# Tuning a minibinder against a bacterial SMP-30/Gluconolactonase/LRE-like protein

The target is a bacterial SMP-30/Gluconolactonase/LRE-like region domain-containing protein.

Target sequence: MFDAPRGRGPYGICTTSDGSVYYASLAGNYIARINPAGGSVTVLEPPAARQGARRVWADSRGRLWVSEWNAGQIALYDPGTGRWREWRLPGSNPMAYAVYVDDHDLVWVSDWGANALVQFDPAHETFDVLKLPSAEAGVRQLLGRSGEVWGAESGVDKLVVVRPK

Starting minibinder sequence: MNFSIKILKIPYASVPIAYALTGASSFEELFEKAMKSEKLEVKEEDGKYIFEFESNGKIIKLEIEEIEEN

All structures and outcomes described here are computed predictions, and none is a laboratory measurement.

## Mutant 1

What does Phe3→Tyr/Glu32→Ile/Tyr49→Phe do to the starting binder?

Result: Predicted affinity rises, and all three substitutions are carried forward. In the binder's first strand, Tyr3 keeps the contacts Phe3 makes with target Trp108, Leu130, Val162 and Pro164. It also reaches target Arg163 and hydrogen bonds to Gln119, as suits a ring with a polar tip.

In the second helix, Ile32 still meets target Tyr11 but exchanges Leu143 for Gln141. In the third strand, Phe49 stays against target Trp150 and adds Arg163. The new hydrogen bond is a plausible contributor, but the three substitutions arrive together and none can be credited alone.

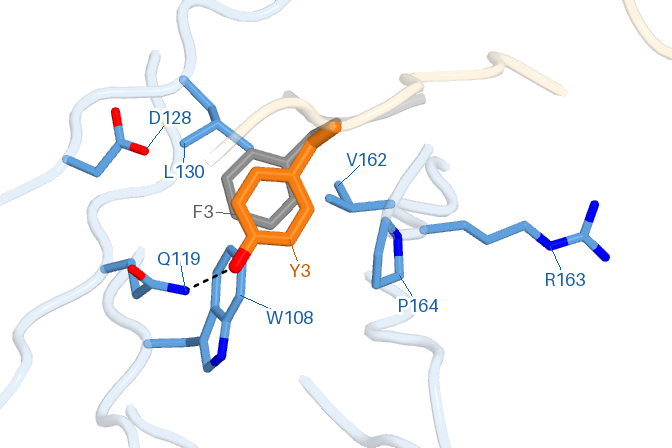
Phe3→Tyr among target Trp108, Gln119, Leu130 and Val162, with the old side chain in gray, the new one in orange and target residues in blue. Dashes in these pictures mark polar contacts in a single prediction; a bond that most other predictions lack is treated as absent in the text.

## Mutant 2

How does the binder respond to Ile7→Thr in its first strand?

Result: This mutant is predicted to bind worse than the best design so far, so Ile7 stays. Isoleucine lies against target Pro133, Lys158 and Val160, whereas threonine keeps only Lys158. Threonine has a similar branched shape but is smaller and more polar, so it probably covers the nonpolar proline and valine less well. Binder Glu69 also loses its salt bridge to target Lys158.

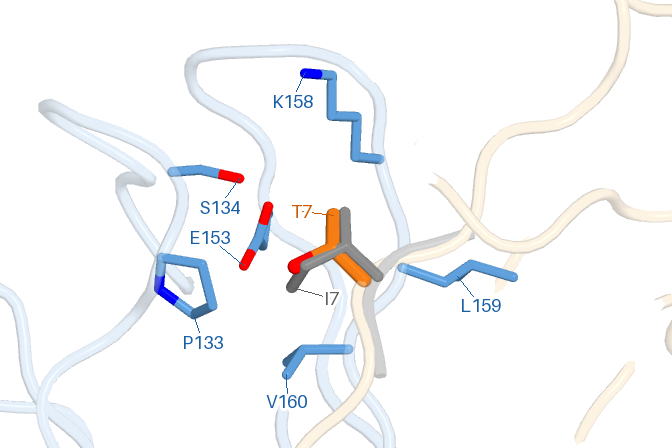
Ile7→Thr beside target Pro133, Lys158 and Val160.

## Mutant 3

What follows from Met1→Ile/Tyr3→Arg/Glu29→Leu?

Result: Predicted affinity falls, and the set is dropped. Arg3 retains the hydrogen bond to target Gln119 and forms a salt bridge with Asp128, but gives up the tyrosine's contacts with Leu130, Arg163 and Pro164. Binder Met1 only grazes target Asp128, and Ile1 finds no lasting partner. Leu29 gains a contact with target Tyr11 that Glu29 lacks.

A flexible, charged side chain may be a poor exchange for a ring on the largely nonpolar surface around binder position 3, although this mutant does not isolate that substitution.

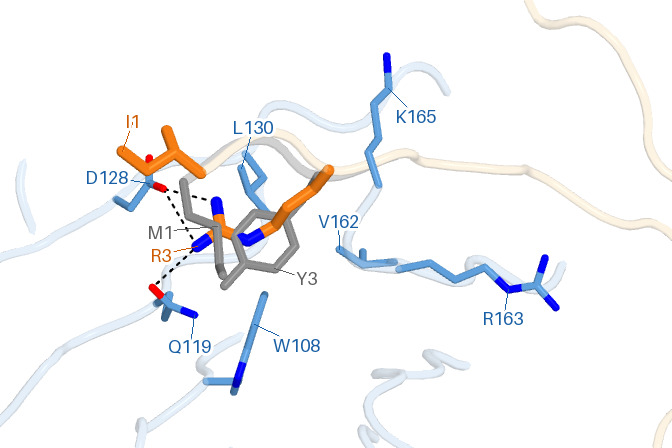
Tyr3→Arg/Met1→Ile with target Trp108, Gln119, Asp128 and Leu130.

## Mutant 4

Where does Lys6→Ser, in the first strand, leave the design?

Result: It scores below the best design so far, and Lys6 remains. Both residues make a backbone hydrogen bond with target Val161, part of the pairing between binder and target strands. Serine removes a positive charge near target Arg163, which might be expected to help, so the contacts do not explain the decline. One possibility is that serine supports the strand conformation less well.

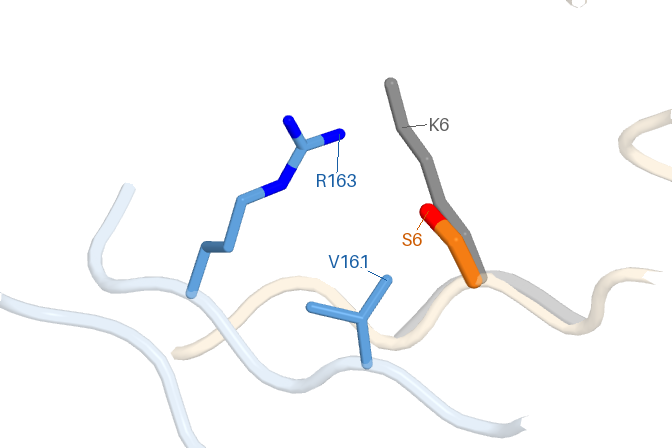
Lys6→Ser next to target Val161 and Arg163.

## Mutant 5

How does Lys6→Ile/Leu8→Ile/Ser25→Leu fare?

Result: The combination is predicted to destabilize the complex greatly and is discarded. Ile6 preserves the backbone bond to target Val161 and rests against Arg163 without the lysine's positive charge. Ile8 keeps both the backbone bond and the packing with target Leu159, but loses the leucine's contact with Trp150. Loop position 25 has no stable contact before or after.

Elsewhere, binder Lys36, Phe49 and Ile64 lose touch with target Leu143, Arg163 and Leu159, respectively. Isoleucine branches closer to the backbone than leucine, and that shape at position 8 may disturb the surrounding packing, though the other substitutions could share the blame.

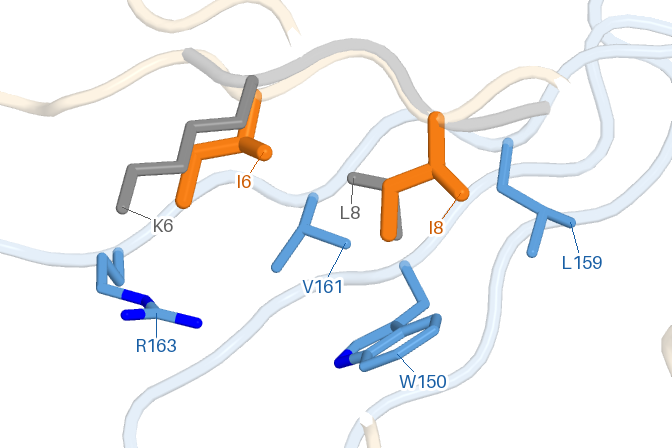
Leu8→Ile/Lys6→Ile with target Trp150, Leu159, Val161 and Arg163.

## Mutant 6

What is the effect of Phe49→Ile in the third strand?

Result: The mutant is predicted to bind worse, so Phe49 is kept. The phenylalanine touches target Trp150 and Arg163, while isoleucine makes no persistent contact. An aromatic ring probably supplies the reach and broad face needed to meet the tryptophan, which fits the starting tyrosine touching it too.

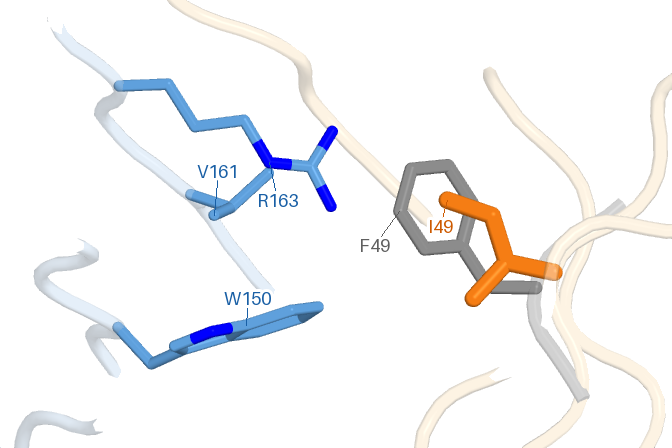
Phe49→Ile near target Trp150, Val161 and Arg163.

## Mutant 7

What happens with Met1→His at the binder's N-terminus?

Result: Predicted affinity is about the same, and Met1 stays. Histidine settles against target Leu130, where methionine only brushes Asp128. A contact made by a probably mobile chain end may be worth little.

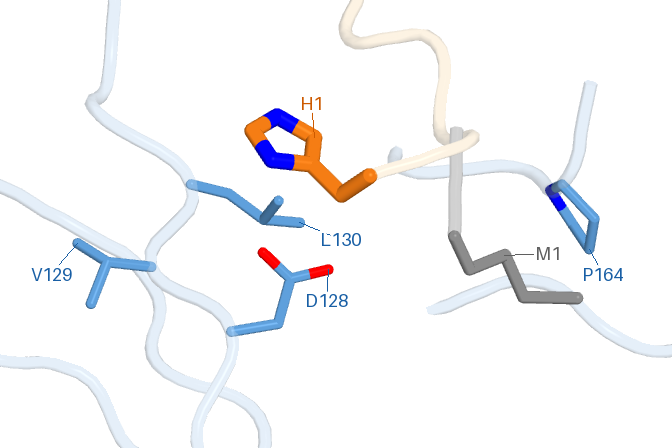
Met1→His near target Asp128, Leu130 and Pro164.

## Mutant 8

How does Ile7→Thr/Ile64→Ala/Ile67→Val compare with the best design so far?

Result: It scores about level and is not adopted. Thr7 again loses target Pro133 and Val160. In the fourth strand, Ala64 gives up target Leu159, while Val67 maintains the contact with Lys158.

Since Ile7→Thr alone is unfavorable, the other two substitutions appear to offset it. Binder Phe51 now reaches target Leu159, which suggests some repacking, but the contacts do not clearly account for the compensation.

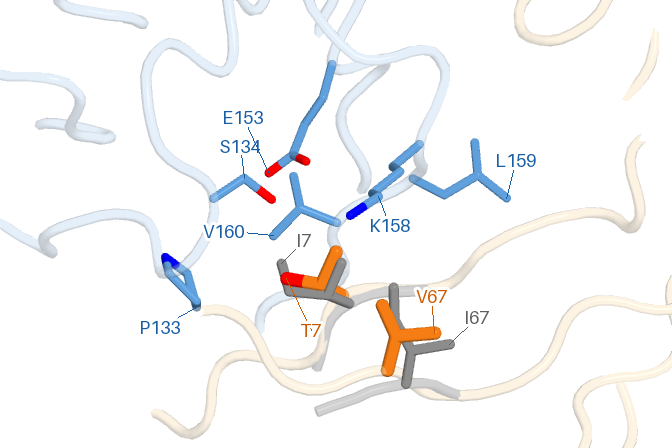
Ile7→Thr/Ile67→Val with target Pro133, Lys158, Leu159 and Val160.

## Mutant 9

What comes of Val42→Ile in the second strand?

Result: This substitution is predicted to stabilize the complex and joins the best design so far. Valine touches only target Arg145. Isoleucine keeps that contact and extends to Trp150. Its extra carbon probably fills space beside the tryptophan while preserving the branching near the backbone that suits a strand.

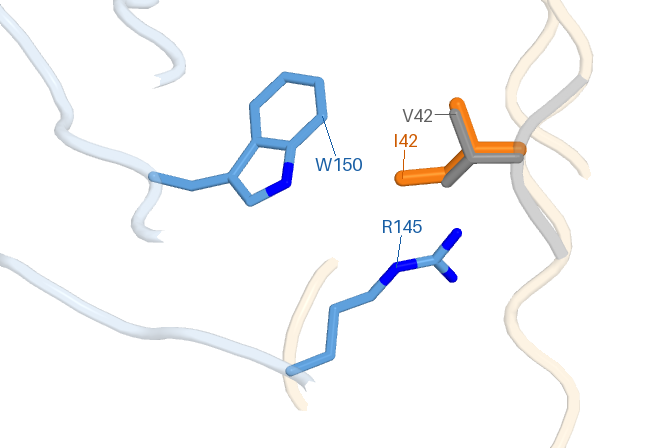
Val42→Ile beside target Arg145 and Trp150.

## Mutant 10

With Ile42 in place, what does Ile7→Thr do?

Result: Predicted affinity falls, and Ile7 is retained. Threonine once more holds on to target Lys158 and loses Pro133 and Val160. Seeing the same loss from the single substitution in two backgrounds strengthens the inference that this patch prefers a larger, nonpolar side chain.

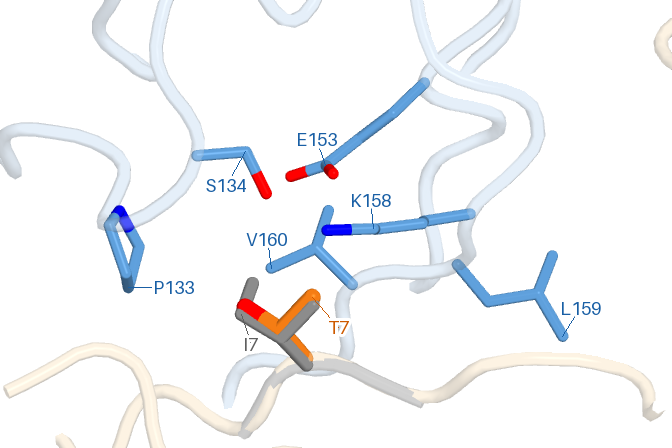
Ile7→Thr with target Pro133, Lys158 and Val160.

## Mutant 11

How does the first strand take Tyr3→Arg/Ile7→Phe/Leu8→Ala?

Result: The mutant scores far below the best design so far and is set aside. Arg3 again gains a salt bridge to target Asp128 at the expense of Leu130, Arg163 and Pro164. Phe7 keeps target Pro133 and Val160 but trades Lys158 for Glu153. Ala8 retains its backbone bond to target Leu159, yet loses the leucine's packing against both Leu159 and Trp150.

Strand pairing alone therefore seems insufficient. The lost packing at positions 3 and 8 is a likely cause, though the individual effects cannot be separated.

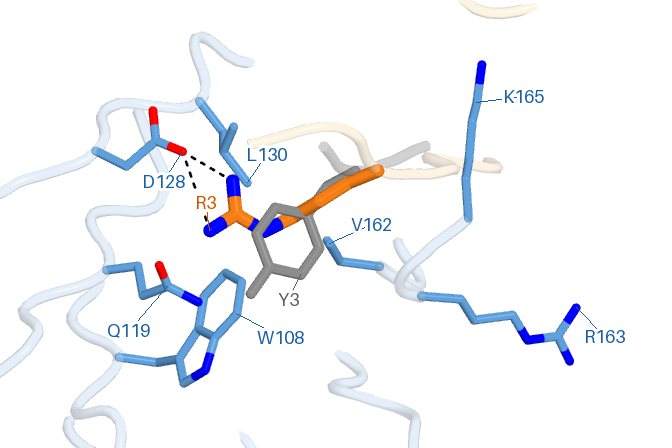
Tyr3→Arg among target Trp108, Gln119, Asp128 and Val162.

## Mutant 12

What does the exchange of isomers Ile42→Leu bring?

Result: It is predicted to destabilize the complex, so Ile42 stays. Leucine still touches target Trp150 but loses Arg145, and binder Leu8 loses its own contact with Trp150. Of valine, isoleucine and leucine, only isoleucine reaches both target residues. Shape thus appears to matter here as well as size.

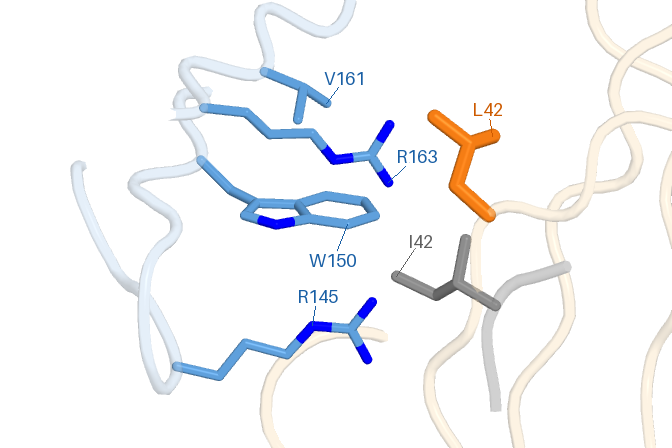
Ile42→Leu near target Arg145, Trp150 and Val161.

## Mutant 13

How does Met1→Gln affect the complex?

Result: The mutant is predicted to bind about as well as the best design so far, which keeps Met1. Glutamine, like methionine, merely skims target Asp128. Together with the histidine result, this suggests that the first side chain contributes little.

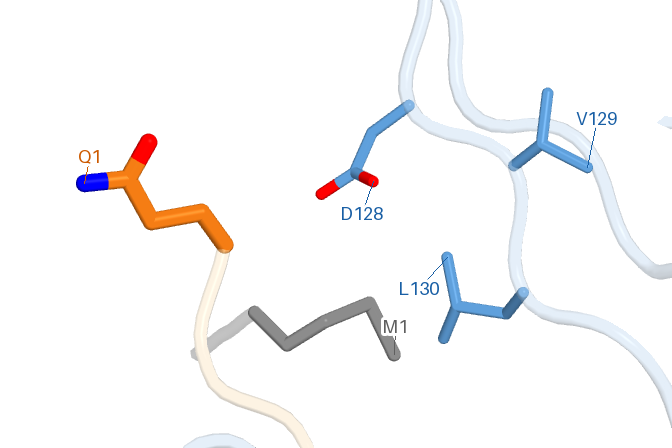
Met1→Gln near target Asp128, Val129 and Leu130.

## Mutant 14

What is the outcome of Glu29→Asp in the second helix?

Result: Predicted affinity is essentially unchanged, and Glu29 remains. Glutamate has no lasting target contact, and aspartate makes only a glancing one with Tyr11. Binder Glu28 loses its contact with that tyrosine at no evident cost. Keeping the same charge at the interface rim probably changes little.

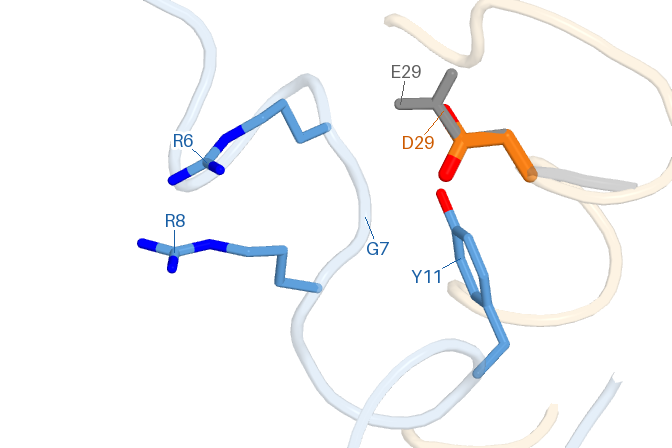
Glu29→Asp near target Arg6, Gly7, Arg8 and Tyr11.

## Mutant 15

What does Glu69→Ser do at the end of the fourth strand?

Result: The mutant is predicted to bind better and becomes the best design so far. Glu69 lies against target Pro133 and Ser134 and forms a salt bridge with Lys158. Ser69 makes none of these contacts, while neighboring binder Glu68 now meets Pro133.

The contacts do not readily explain the gain. Exposed salt bridges often contribute little because water competes for both charges, and the smaller residue may let the chain end settle more comfortably.

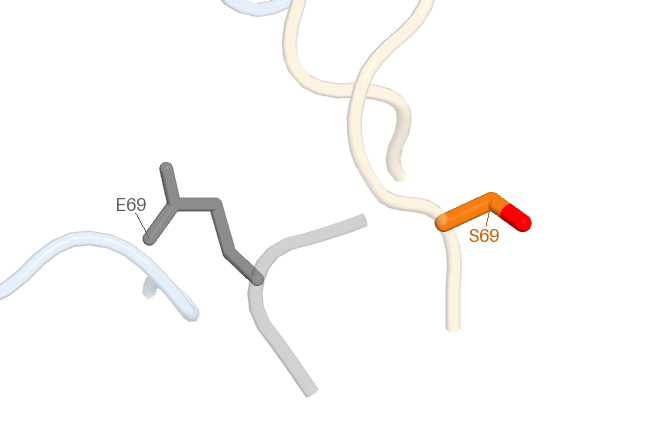
Glu69→Ser with the old binder laid onto the new pose and no target residue close enough to be drawn.

## Mutant 16

How does the design fare with Ile5→Trp in the first strand?

Result: It scores about even with the best design so far, and Ile5 is kept. Either side chain touches target Pro133, so the larger ring finds no additional partner. Binder Glu28 gains a salt bridge to target Arg140 and a hydrogen bond to Ser154, while binder Tyr3 loses target Leu130. Such gains and losses may cancel.

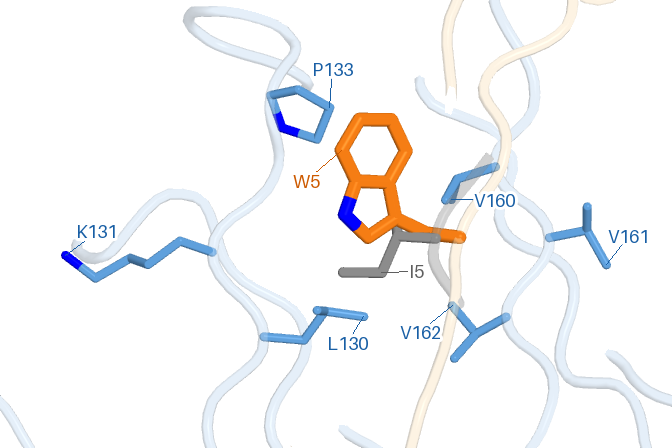
Ile5→Trp near target Leu130, Pro133, Val160 and Val162.

## What the predictions favor against this target

The overall best design is mutant 15, carrying Phe3→Tyr/Glu32→Ile/Val42→Ile/Tyr49→Phe/Glu69→Ser. It scores far above the starting design, and its interface is predicted with confidence.

Final sequence: MNYSIKILKIPYASVPIAYALTGASSFEELFIKAMKSEKLEIKEEDGKFIFEFESNGKIIKLEIEEIESN

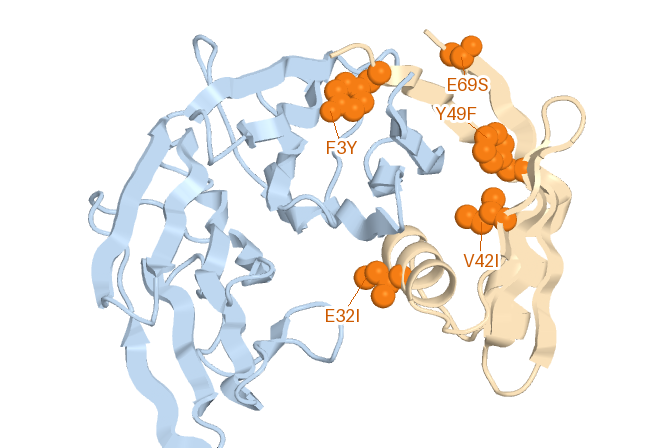
The final complex, with the target in pale blue, the binder in pale orange and side chains that differ from the start as orange spheres.

The predictions favor a binder that pairs with the target's C-terminal strand and tail. Binder Asn2, Ser4, Lys6 and Leu8 make backbone hydrogen bonds with target Lys165, Arg163, Val161 and Leu159, respectively. Along this stretch, the favored design has an aromatic residue at position 3, where tyrosine covers target Trp108, Leu130 and Val162 and bonds to Gln119. Nonpolar isoleucine is favored at position 7, over target Pro133 and Val160.

Target Trp150 anchors a hydrophobic cluster of binder Leu8, Phe31, Met35, Ile42, Phe49 and Phe51. Single substitutions support isoleucine at 42 and a ring at 49. Binder Phe27 and Ile64 extend the packing over target Leu159, and binder Glu28 and Glu44 form salt bridges with target Arg55 and Arg163, though the value of these contacts is inferred from the modelled structure alone.

The predictions argue against serine at 6, threonine alone at 7, leucine at 42 and isoleucine at 49. Arginine at 3 and isoleucine or alanine at 8 are also suspect, but appear only in combinations. Positions 1, 5 and 29 tolerate the single substitutions tried, and position 69 does better with serine than with a salt-bridging glutamate. Overall, the predictions favor preserving the strand pairing and surrounding it with closely fitting nonpolar and aromatic side chains.